The surface this antibody Fv covered was mostly helical: one helix carrying both charged and small nonpolar side chains, the glycine-rich loop just after it, and a neighbouring patch of helix and loop. It belongs to a Knr4/Smi1-like domain-containing protein from Actinomycetes. All the structures and outcomes here were computed, so they describe predicted binding and were never measured.

Target sequence: MRTRIELAGTFRLNPPASPAAIEREEVAYGGPLPQAYVELLQVSNGMCTDGSLSVLGAEGVVQRNADYEVQTCLPGYFMIGDDGGGSAILLNLRDRRIYEVDMGAMDEASLELCSESLDGLLALGTTLGEREG

Starting Fv: VH: DVQLQESGPSLVKPSQTLSLTCSVTGDPSSRKAWSWIRKFPGNRLEYMGYVLSDGEVEYNPSLKSRISITRDTSKNQYYLDLNSVTTEDTATYYCANGFLDYWGQGTLVTVSA VL: DIVLTQSPATLSVTPGNSVSLSCRASQSISALLHWYQQKSHESPRLLIKAAFQRASGIPSRFSGSGSGTDFTLSINSVETEDFGMYFCQQSWSLPPTFGGGTKLEIK

Computed backbone of the complex, before any changes:
């Protein structure tokens, strides 16, 4: 996992998530949150770039996934962020790749590969929309 | 390798307080919410509540006036107190972690005069 | 409280055959539905979390499906160690609630 110093060059950071905040979400989820996301929460409780990339903090993340029907429409994915607009940023629970999807079209056909890993996403610091210029 | 063990009285009289202890060993993680669940005769399960690592609690509203869940981090122990019990509180009591993938063996508590 | 209704109450099966167990919620719970196994004189064991994700160490013959109000636990090629009680549990709304259980028994 990248350090706070490494991330601070690209992201605006928050204090690390408390263990209790993560625990509360894991109770609601019915199991551990994705390990890569938990490790990031322990570095910063959510974060964003000056661009469009926003990563969710712990508080309410399970409810956010439920509100956007991620478990229903895209089983096997977990929403970890958004582009500040109409696209969700999803972690695939099996292959650990990062995808984007229009929140109005939450289905597998609409997924677009964004990064091969969470670490790769953090290194780029951009959403798909930002890369198409 | 996480092990949970409930302990306490097996017989409690009506109107008394039921007090149980959950002892945890082999815990590989410092992050744990701990829960109490009970199973009534007839196989009905009821979630009672949990305590977080910072001591905050969440209780089943049906028990809110009678239940207390606390922890002693130095002893790796978690406690359930249920006040003013009746025969309807007769059940097997389990402790578990917050998302219920590690359960204790359970302890039967009978409430009888 | 959200009521979870499990059916059938009892399911008799010959080992080697496949079965499906149903859990129906009184309102939508998205996919926040979990499945547990409890054998006689044992503690419950988590099988499936969030409708479809097998817990660590659970054999691949167990699978879950469904969302909203209708959920299914499937056991492909039942083995003798699979007999016992099966419970669903929701974590969408407080208080978390359990279904009444399905007993899986040998035919």
């Amino acid at each position: 996992m990248r350090t706070r110093i490494e991330l601070a060059g690209t992201f605006r950071l928050n204090p690390p998530a408390s263990p209790a905040a993560i625990e509360r979400e894991e109770v609601a989820y019915g199991g551990p949150l994705p390990q890569a996301y938990v490790e990031l929460l322990q570095v910063s409780n959510g974060m964003c770039t000056d661009g469009s990339l926003s990563v969710l903090g712990a508080e309410g993340v399970v409810q956010r996934n439920a509100d956007y029907e991620v478990q229903t429409c895209l089983p096997g994915y977990f929403m970890i962020g958004d582009d500040g607009g109409g696209s969700a940023i999803l972690l695939n629970l099996r292959d650990r790749r990062i995808y984007e999807v229009d929140m109005g079209a939450m289905d597998e056909a609409s997924l677009e590969l964004c990064s091969e890993s969470l670490d790769g996403l953090l290194a780029l610091g951009t959403t798909l929309g930002e890369r198409e210029g | 390798d996480v092990q949970l063990q409930e302990s306490g009285p097996s017989l409690v009289k009506p109107s008394q307080t039921l007090s149980l202890t959950c002892s945890v060993t082999g815990d590989p993680s410092s992050r744990k919410a701990w829960s109490w669940i009970r199973k009534f005769p007839g196989n009905r399960l009821e979630y009672m509540g949990y305590v977080l690592s910072d001591g905050e609690v969440e209780y089943n509203p049906s028990l809110k006036s009678r239940i207390s869940i606390t922890r002693d981090t130095s002893k790796n122990q978690y406690y359930l107190d249920l006040n003013s019990v009746t025969t309807e509180d007769t059940a097997t009591y389990y402790c578990a972690n917050g998302f219920l993938d590690y359960w204790g063996q359970g302890t039967l508590v009978t409430v009888s005069a | 409280d959200i009521v979870l209704t499990q059916s059938p109450a009892t399911l008799s099966v010959t080992p080697g055959n496949s079965v499906s167990l149903s859990c129906r919620a009184s309102q939508s719970i998205s996919a926040l539905l979990h499945w547990y196994q409890q054998k006689s004189h044992e503690s419950p064991r988590l099988l499936i979390k969030a409708a479809f994700q097998r817990a660590s160490g659970i054999p691949s013959r167990f699978s879950g499906s469904g969302s909203g109000t209708d959920f299914t636990l499937s056991i492909n090629s039942v083995e003798t160690e699979d007999f016992g009680m099966y419970f669903c549990q929701q974590s969408w709304s407080l208080p978390p609630t359990f279904g009444g259980g399905t007993k899986l028994e040998i035919k």

Binder residues are marked HC or LC for the heavy or light chain and numbered sequentially along each, and unmarked residues belong to the target. At the start, the HC loops lay along the target from A20 to P32, while the LC loops met A28, V62 and A66. Each step edited the best design so far, called the reference, and was ranked against it.

Step 1 combined HC S53I, HC E58D and LC Q53I, and ranked far lower. No reliable complex was predicted. In CDR-H2, HC S53 had hydrogen-bonded to E23 and HC E58 had formed a salt bridge with R24, while LC Q53 in CDR-L2 had only grazed Y29. Isoleucine has no hydroxyl to offer E23 and aspartate has a shorter reach than glutamate, but the edits' effects could not be separated.

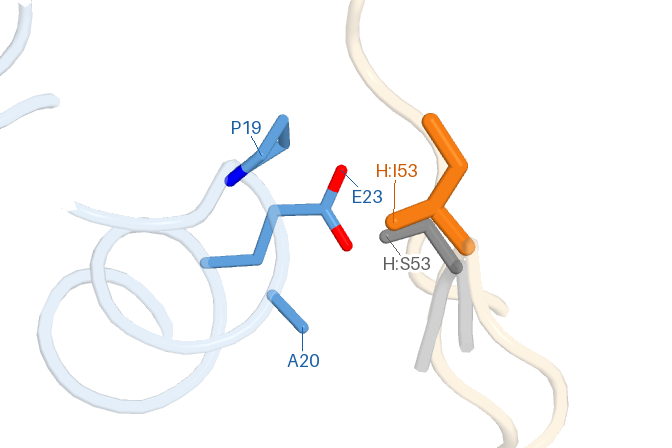
HC S53I near P19, A20 and E23, with the old side chain in gray, the new one in orange and target residues in blue. Dashes in these pictures mark polar contacts in a single prediction; the description keeps to bonds found in a majority of the models.

Step 2, HC D101Q, ranked higher and became the reference. This CDR-H3 aspartate had made no lasting contact, and glutamine just brushed P32. Elsewhere, HC A33 settled against E23. Removing a negative charge near an acidic helix may have helped, though such small contact changes explain little.

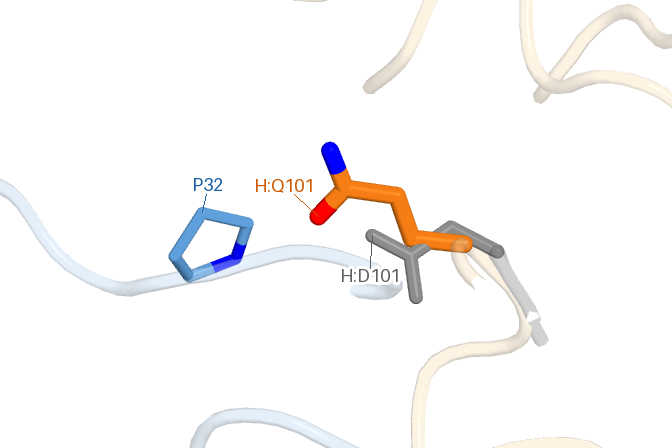
HC D101Q beside target P32.

With HC S53I, HC F99M and LC S91T, step 3 ranked far lower. The model could not place the binder with any certainty. The ring of HC F99 in CDR-H3 had rested on E26, G30, G31 and P32, and LC S91 in CDR-L3 had hydrogen-bonded to the backbone of A28. Both were altered, and HC S53 again lost its hydroxyl, so no single culprit emerged.

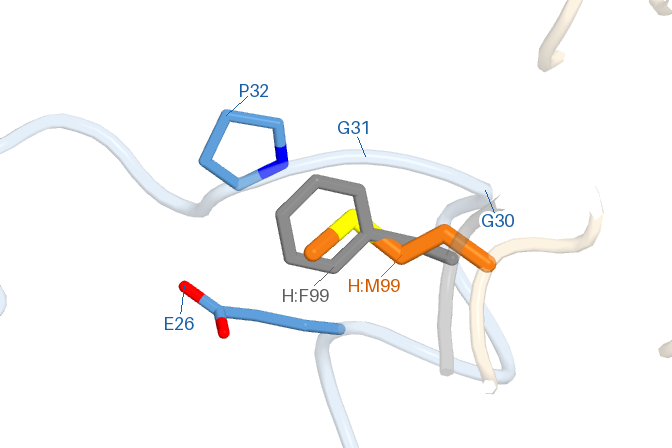
HC F99M with target E26, G30, G31 and P32.

HC F99R, alone in step 4, also ranked far lower. It too left no dependable binding arrangement. Glycines expose flat stretches of backbone that an aromatic ring can cover well. A flexible, charged arginine probably suited that surface poorly, even with acidic E26 nearby.

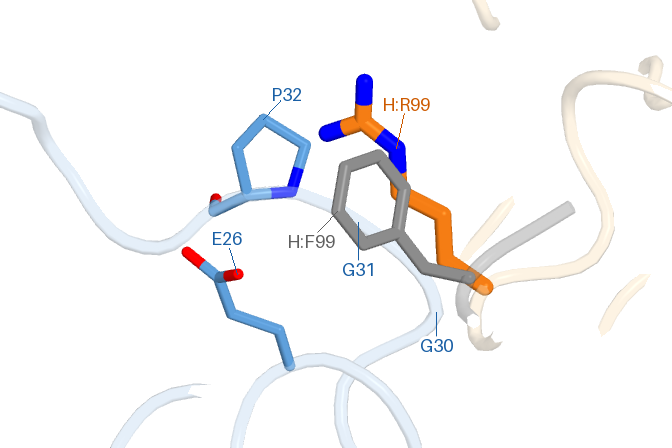
HC F99R with target E26, G30, G31 and P32.

Step 5 tried LC Q53W, which ranked lower. In the current reference, the glutamine hydrogen-bonded to Y29. Tryptophan gave up that bond and leaned on P75 and G76, and LC S30 regained a contact with A66. The added nonpolar contact apparently did not make up for the lost polar one.

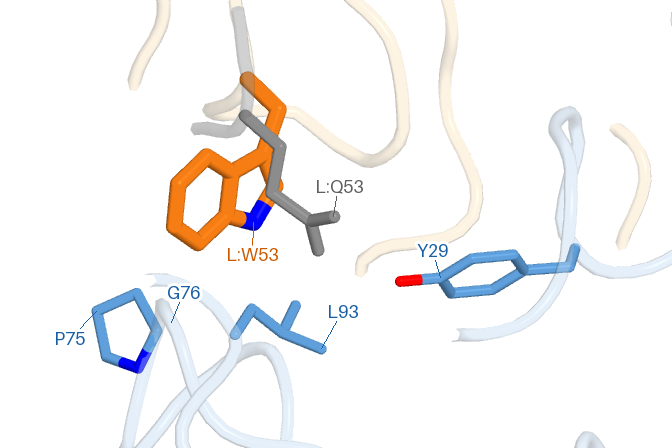
LC Q53W among target Y29, P75, G76 and L93.

In step 6, HC A33T ranked about level and was not kept. The CDR-H1 alanine had sat against E23, and threonine hydrogen-bonded to it instead. A new bond need not be a net gain, since both partners must shed water to make it.

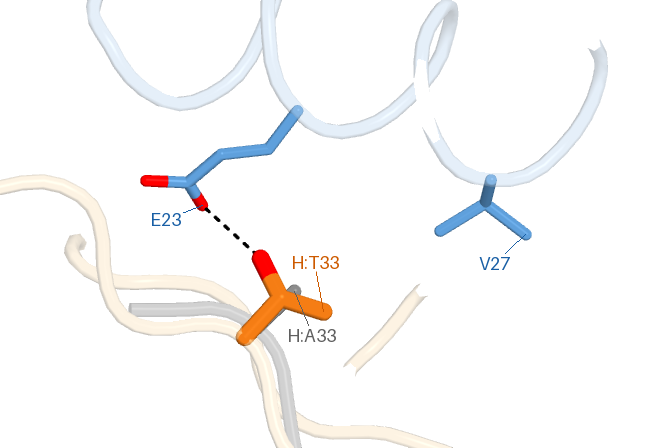
HC A33T next to target E23 and V27.

LC Q53E ranked higher in step 7 and joined the reference. Glutamate, close to glutamine in shape, kept the hydrogen bond to Y29, and its charge may have made it a better acceptor for the tyrosine hydroxyl. LC S30 again met A66, but that had also happened with tryptophan and was unlikely to explain the gain.

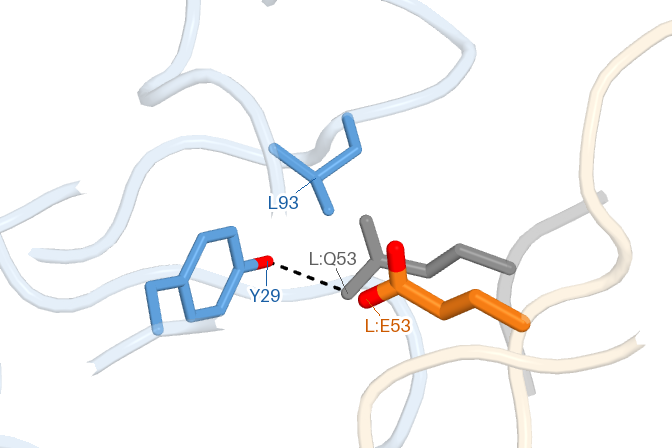
LC Q53E with target Y29 and L93.

Step 8, LC S93Q, left the ranking essentially unchanged, and serine stayed. Neither side chain made persistent contact with the target from this CDR-L3 position, which fits the neutral result.

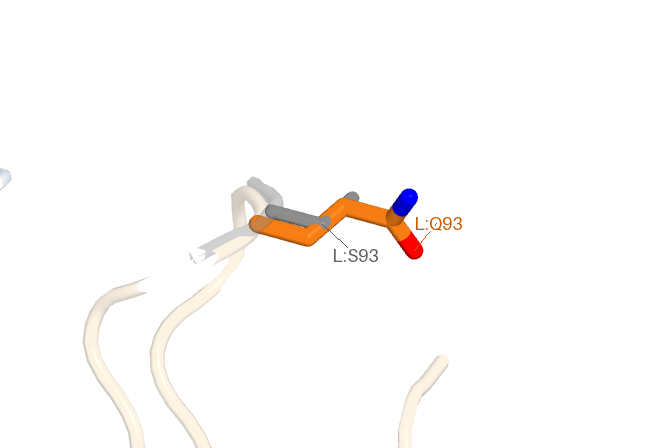
LC S93Q, with no target residue near enough to be drawn.

Step 9 introduced HC Y50P and ranked far lower. The CDR-H2 tyrosine had covered V27, whereas proline made no stable contact. LC L32 also lost touch with Y29, although LC K49 reached G30. Proline likely both uncovered the valine and strained the strand leading into the loop.

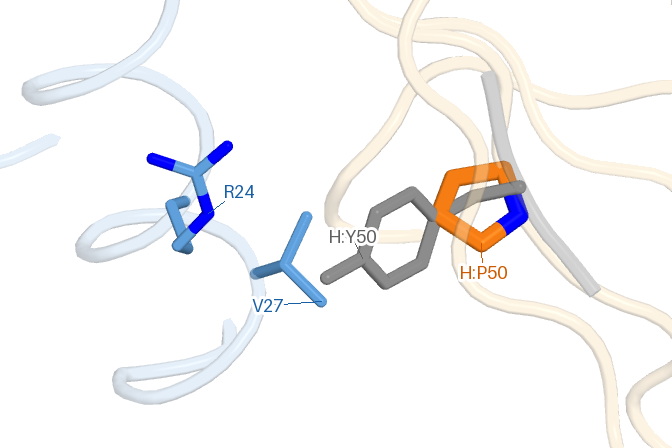
HC Y50P near target R24 and V27.

The trio of HC R31L, HC A33H and LC L32I ranked far lower in step 10. By now HC R31 in CDR-H1 lay against I22 and E23 and formed a salt bridge with E26, and leucine kept none of this. The histidine touched V27 as well as E23, while the CDR-L1 isoleucine held V62 but lost Y29. LC S91 gained a bond to the V27 backbone, but HC K32, HC D54 and LC A31 all lost contacts, suggesting a broadly shifted fit.

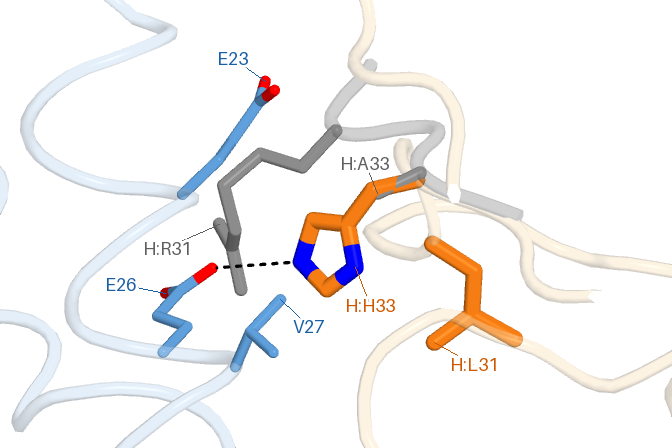
HC R31L and HC A33H near target E23, E26 and V27, with the old binder overlaid on the new pose.

Step 11 brought HC R31G, HC E56W and LC F52I, and it ranked far lower. Glycine only skimmed E23, and tryptophan reduced the HC E56 salt bridge with R24 to a glancing touch. Isoleucine still met P75 from CDR-L2, but LC A31 left Q71 and LC L32 left Y29. Losing charge pairing with both E26 and R24 was a plausible cause, though neither loss was tested alone.

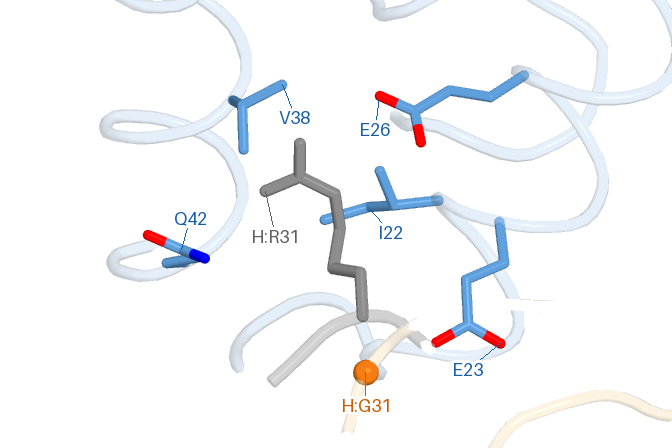
HC R31G near target I22, E23 and E26.

The single edit LC L32D ranked far lower in step 12. Leucine had nestled against Y29 and V62, while aspartate hardly reached A28. LC S30 and LC F52 also came away from A66 and P75, although HC E58 recovered its salt bridge with R24. A short, charged side chain was probably a poor match for this hydrophobic patch.

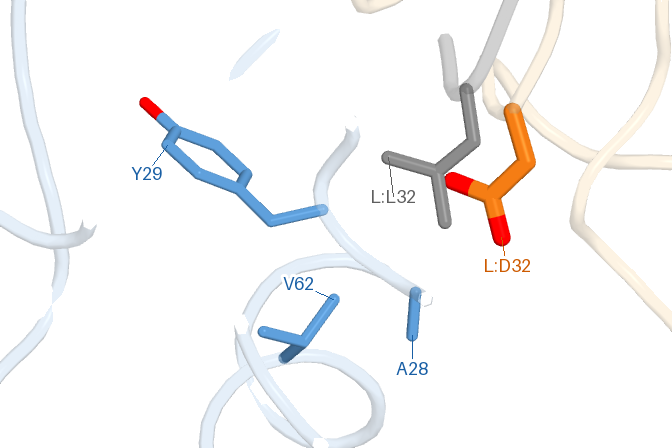
LC L32D with target A28, Y29 and V62.

For step 13, HC K32Y, HC F99N and LC S30M together ranked far lower. Tyrosine preserved the lysine's backbone hydrogen bond to E23, and methionine still met A66. Asparagine, however, covered G30 and G31 without reaching E26 or P32, and HC R31 and HC A33 lost their packing against the helix. The missing ring was a reasonable suspect, but the other edits may have contributed.

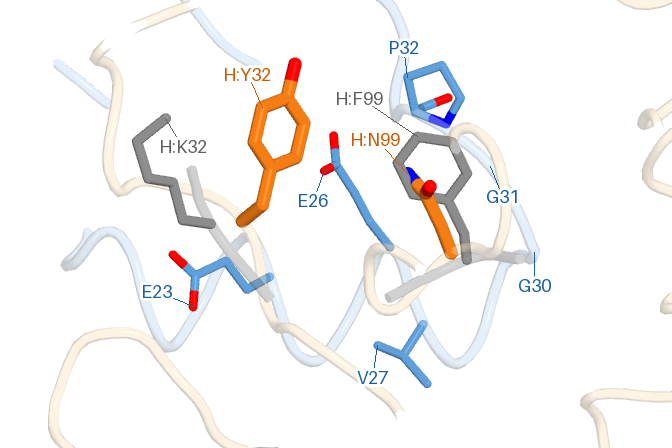
HC F99N and HC K32Y along target E23, E26, V27 and G30 to P32.

Step 14, made up of HC K32R, LC A31T and LC F52A, ranked lower. Arginine lost the backbone bond to E23, and neighbouring HC R31 let go of I22, E23 and E26. Threonine met E69 in place of Q71, and alanine gave up P75 for faint contact with Q71 and T72. New contacts from LC L32 to A66 and from LC K49 to Y29 and G30 apparently did not compensate.

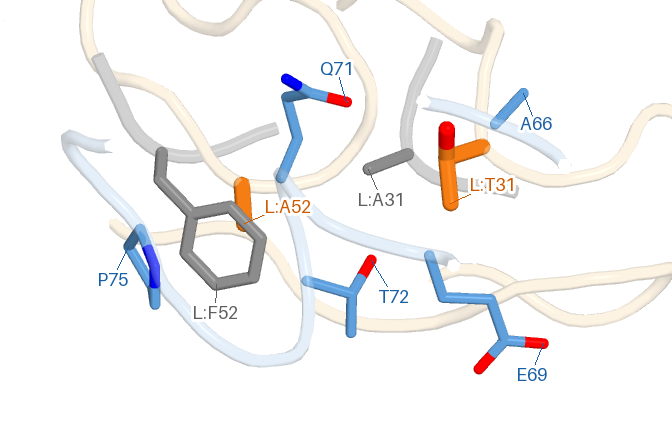
LC A31T and LC F52A near target E69, Q71, T72 and P75.

HC E56D, HC G98P and HC F99Y ranked higher in step 15, and all were carried forward. Aspartate kept the salt bridge to R24, proline brushed V27 as glycine had, and tyrosine covered the same E26, G30, G31 and P32 surface as phenylalanine. HC R31 lost its contacts here too, so they were evidently dispensable in this setting. Proline may have stiffened CDR-H3, but the contacts did not explain the gain or single out an edit.

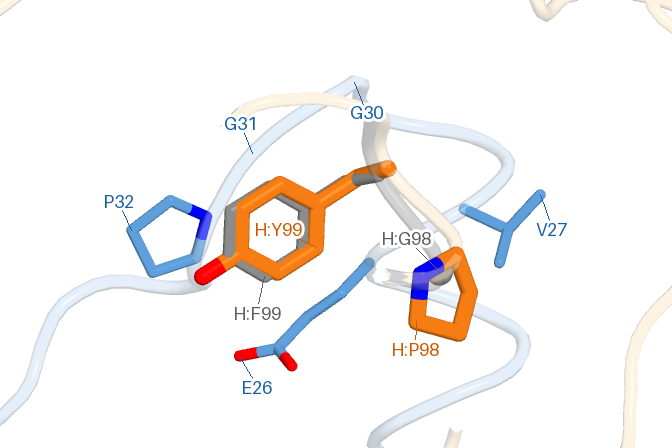
HC F99Y and HC G98P beside target E26, V27, G30, G31 and P32.

In step 16, HC Y99A ranked lower. Alanine retained E26 and G31 but lost G30 and P32, while HC Q101 moved against G31 and P32 and LC K49 met Y29. These neighbours may have partly filled in for the ring, without matching it.

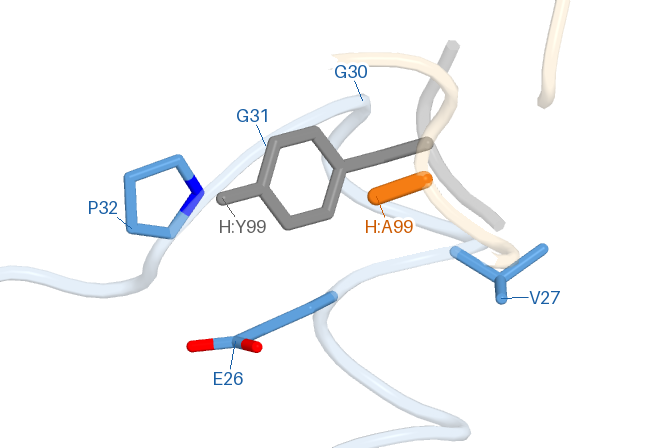
HC Y99A with target E26, V27, G30, G31 and P32.

The best design overall came from step 15 and carried HC E56D, HC G98P, HC F99Y, HC D101Q and LC Q53E. It ranked far higher than the start, with a confidently predicted interface.

Final Fv: VH: DVQLQESGPSLVKPSQTLSLTCSVTGDPSSRKAWSWIRKFPGNRLEYMGYVLSDGDVEYNPSLKSRISITRDTSKNQYYLDLNSVTTEDTATYYCANPYLQYWGQGTLVTVSA VL: DIVLTQSPATLSVTPGNSVSLSCRASQSISALLHWYQQKSHESPRLLIKAAFERASGIPSRFSGSGSGTDFTLSINSVETEDFGMYFCQQSWSLPPTFGGGTKLEIK

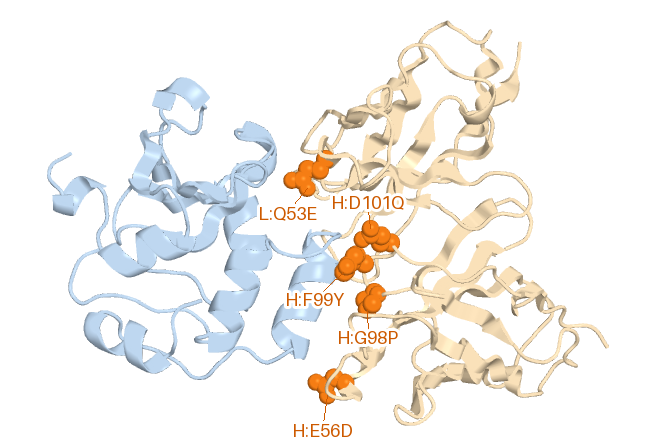
The final complex, with the target in pale blue, the binder in pale orange and the side chains that differ from the start as orange spheres.

For this target, the predictions favor an aromatic ring at HC 99 over the G30 to P32 loop, tyrosine at HC 50 against V27, and leucine at LC 32 against Y29 and V62. Single edits supported each of these. The best model also paired the hydroxyl of HC S53 with E23, an acid at HC 56 with R24, and LC S91 with the A28 backbone, with LC F52 against P75 and LC W92 against Q63 and A66, though these were never tested alone. At the edges, the predictions favor neutral glutamine over aspartate at HC 101 and glutamate at LC 53, even though neither kept a firm contact in the final model. HC 33 accepted alanine or threonine, and LC 93 serine or glutamine. The changes predicted to be worth avoiding are arginine or alanine at HC 99, proline at HC 50, aspartate at LC 32 and tryptophan at LC 53.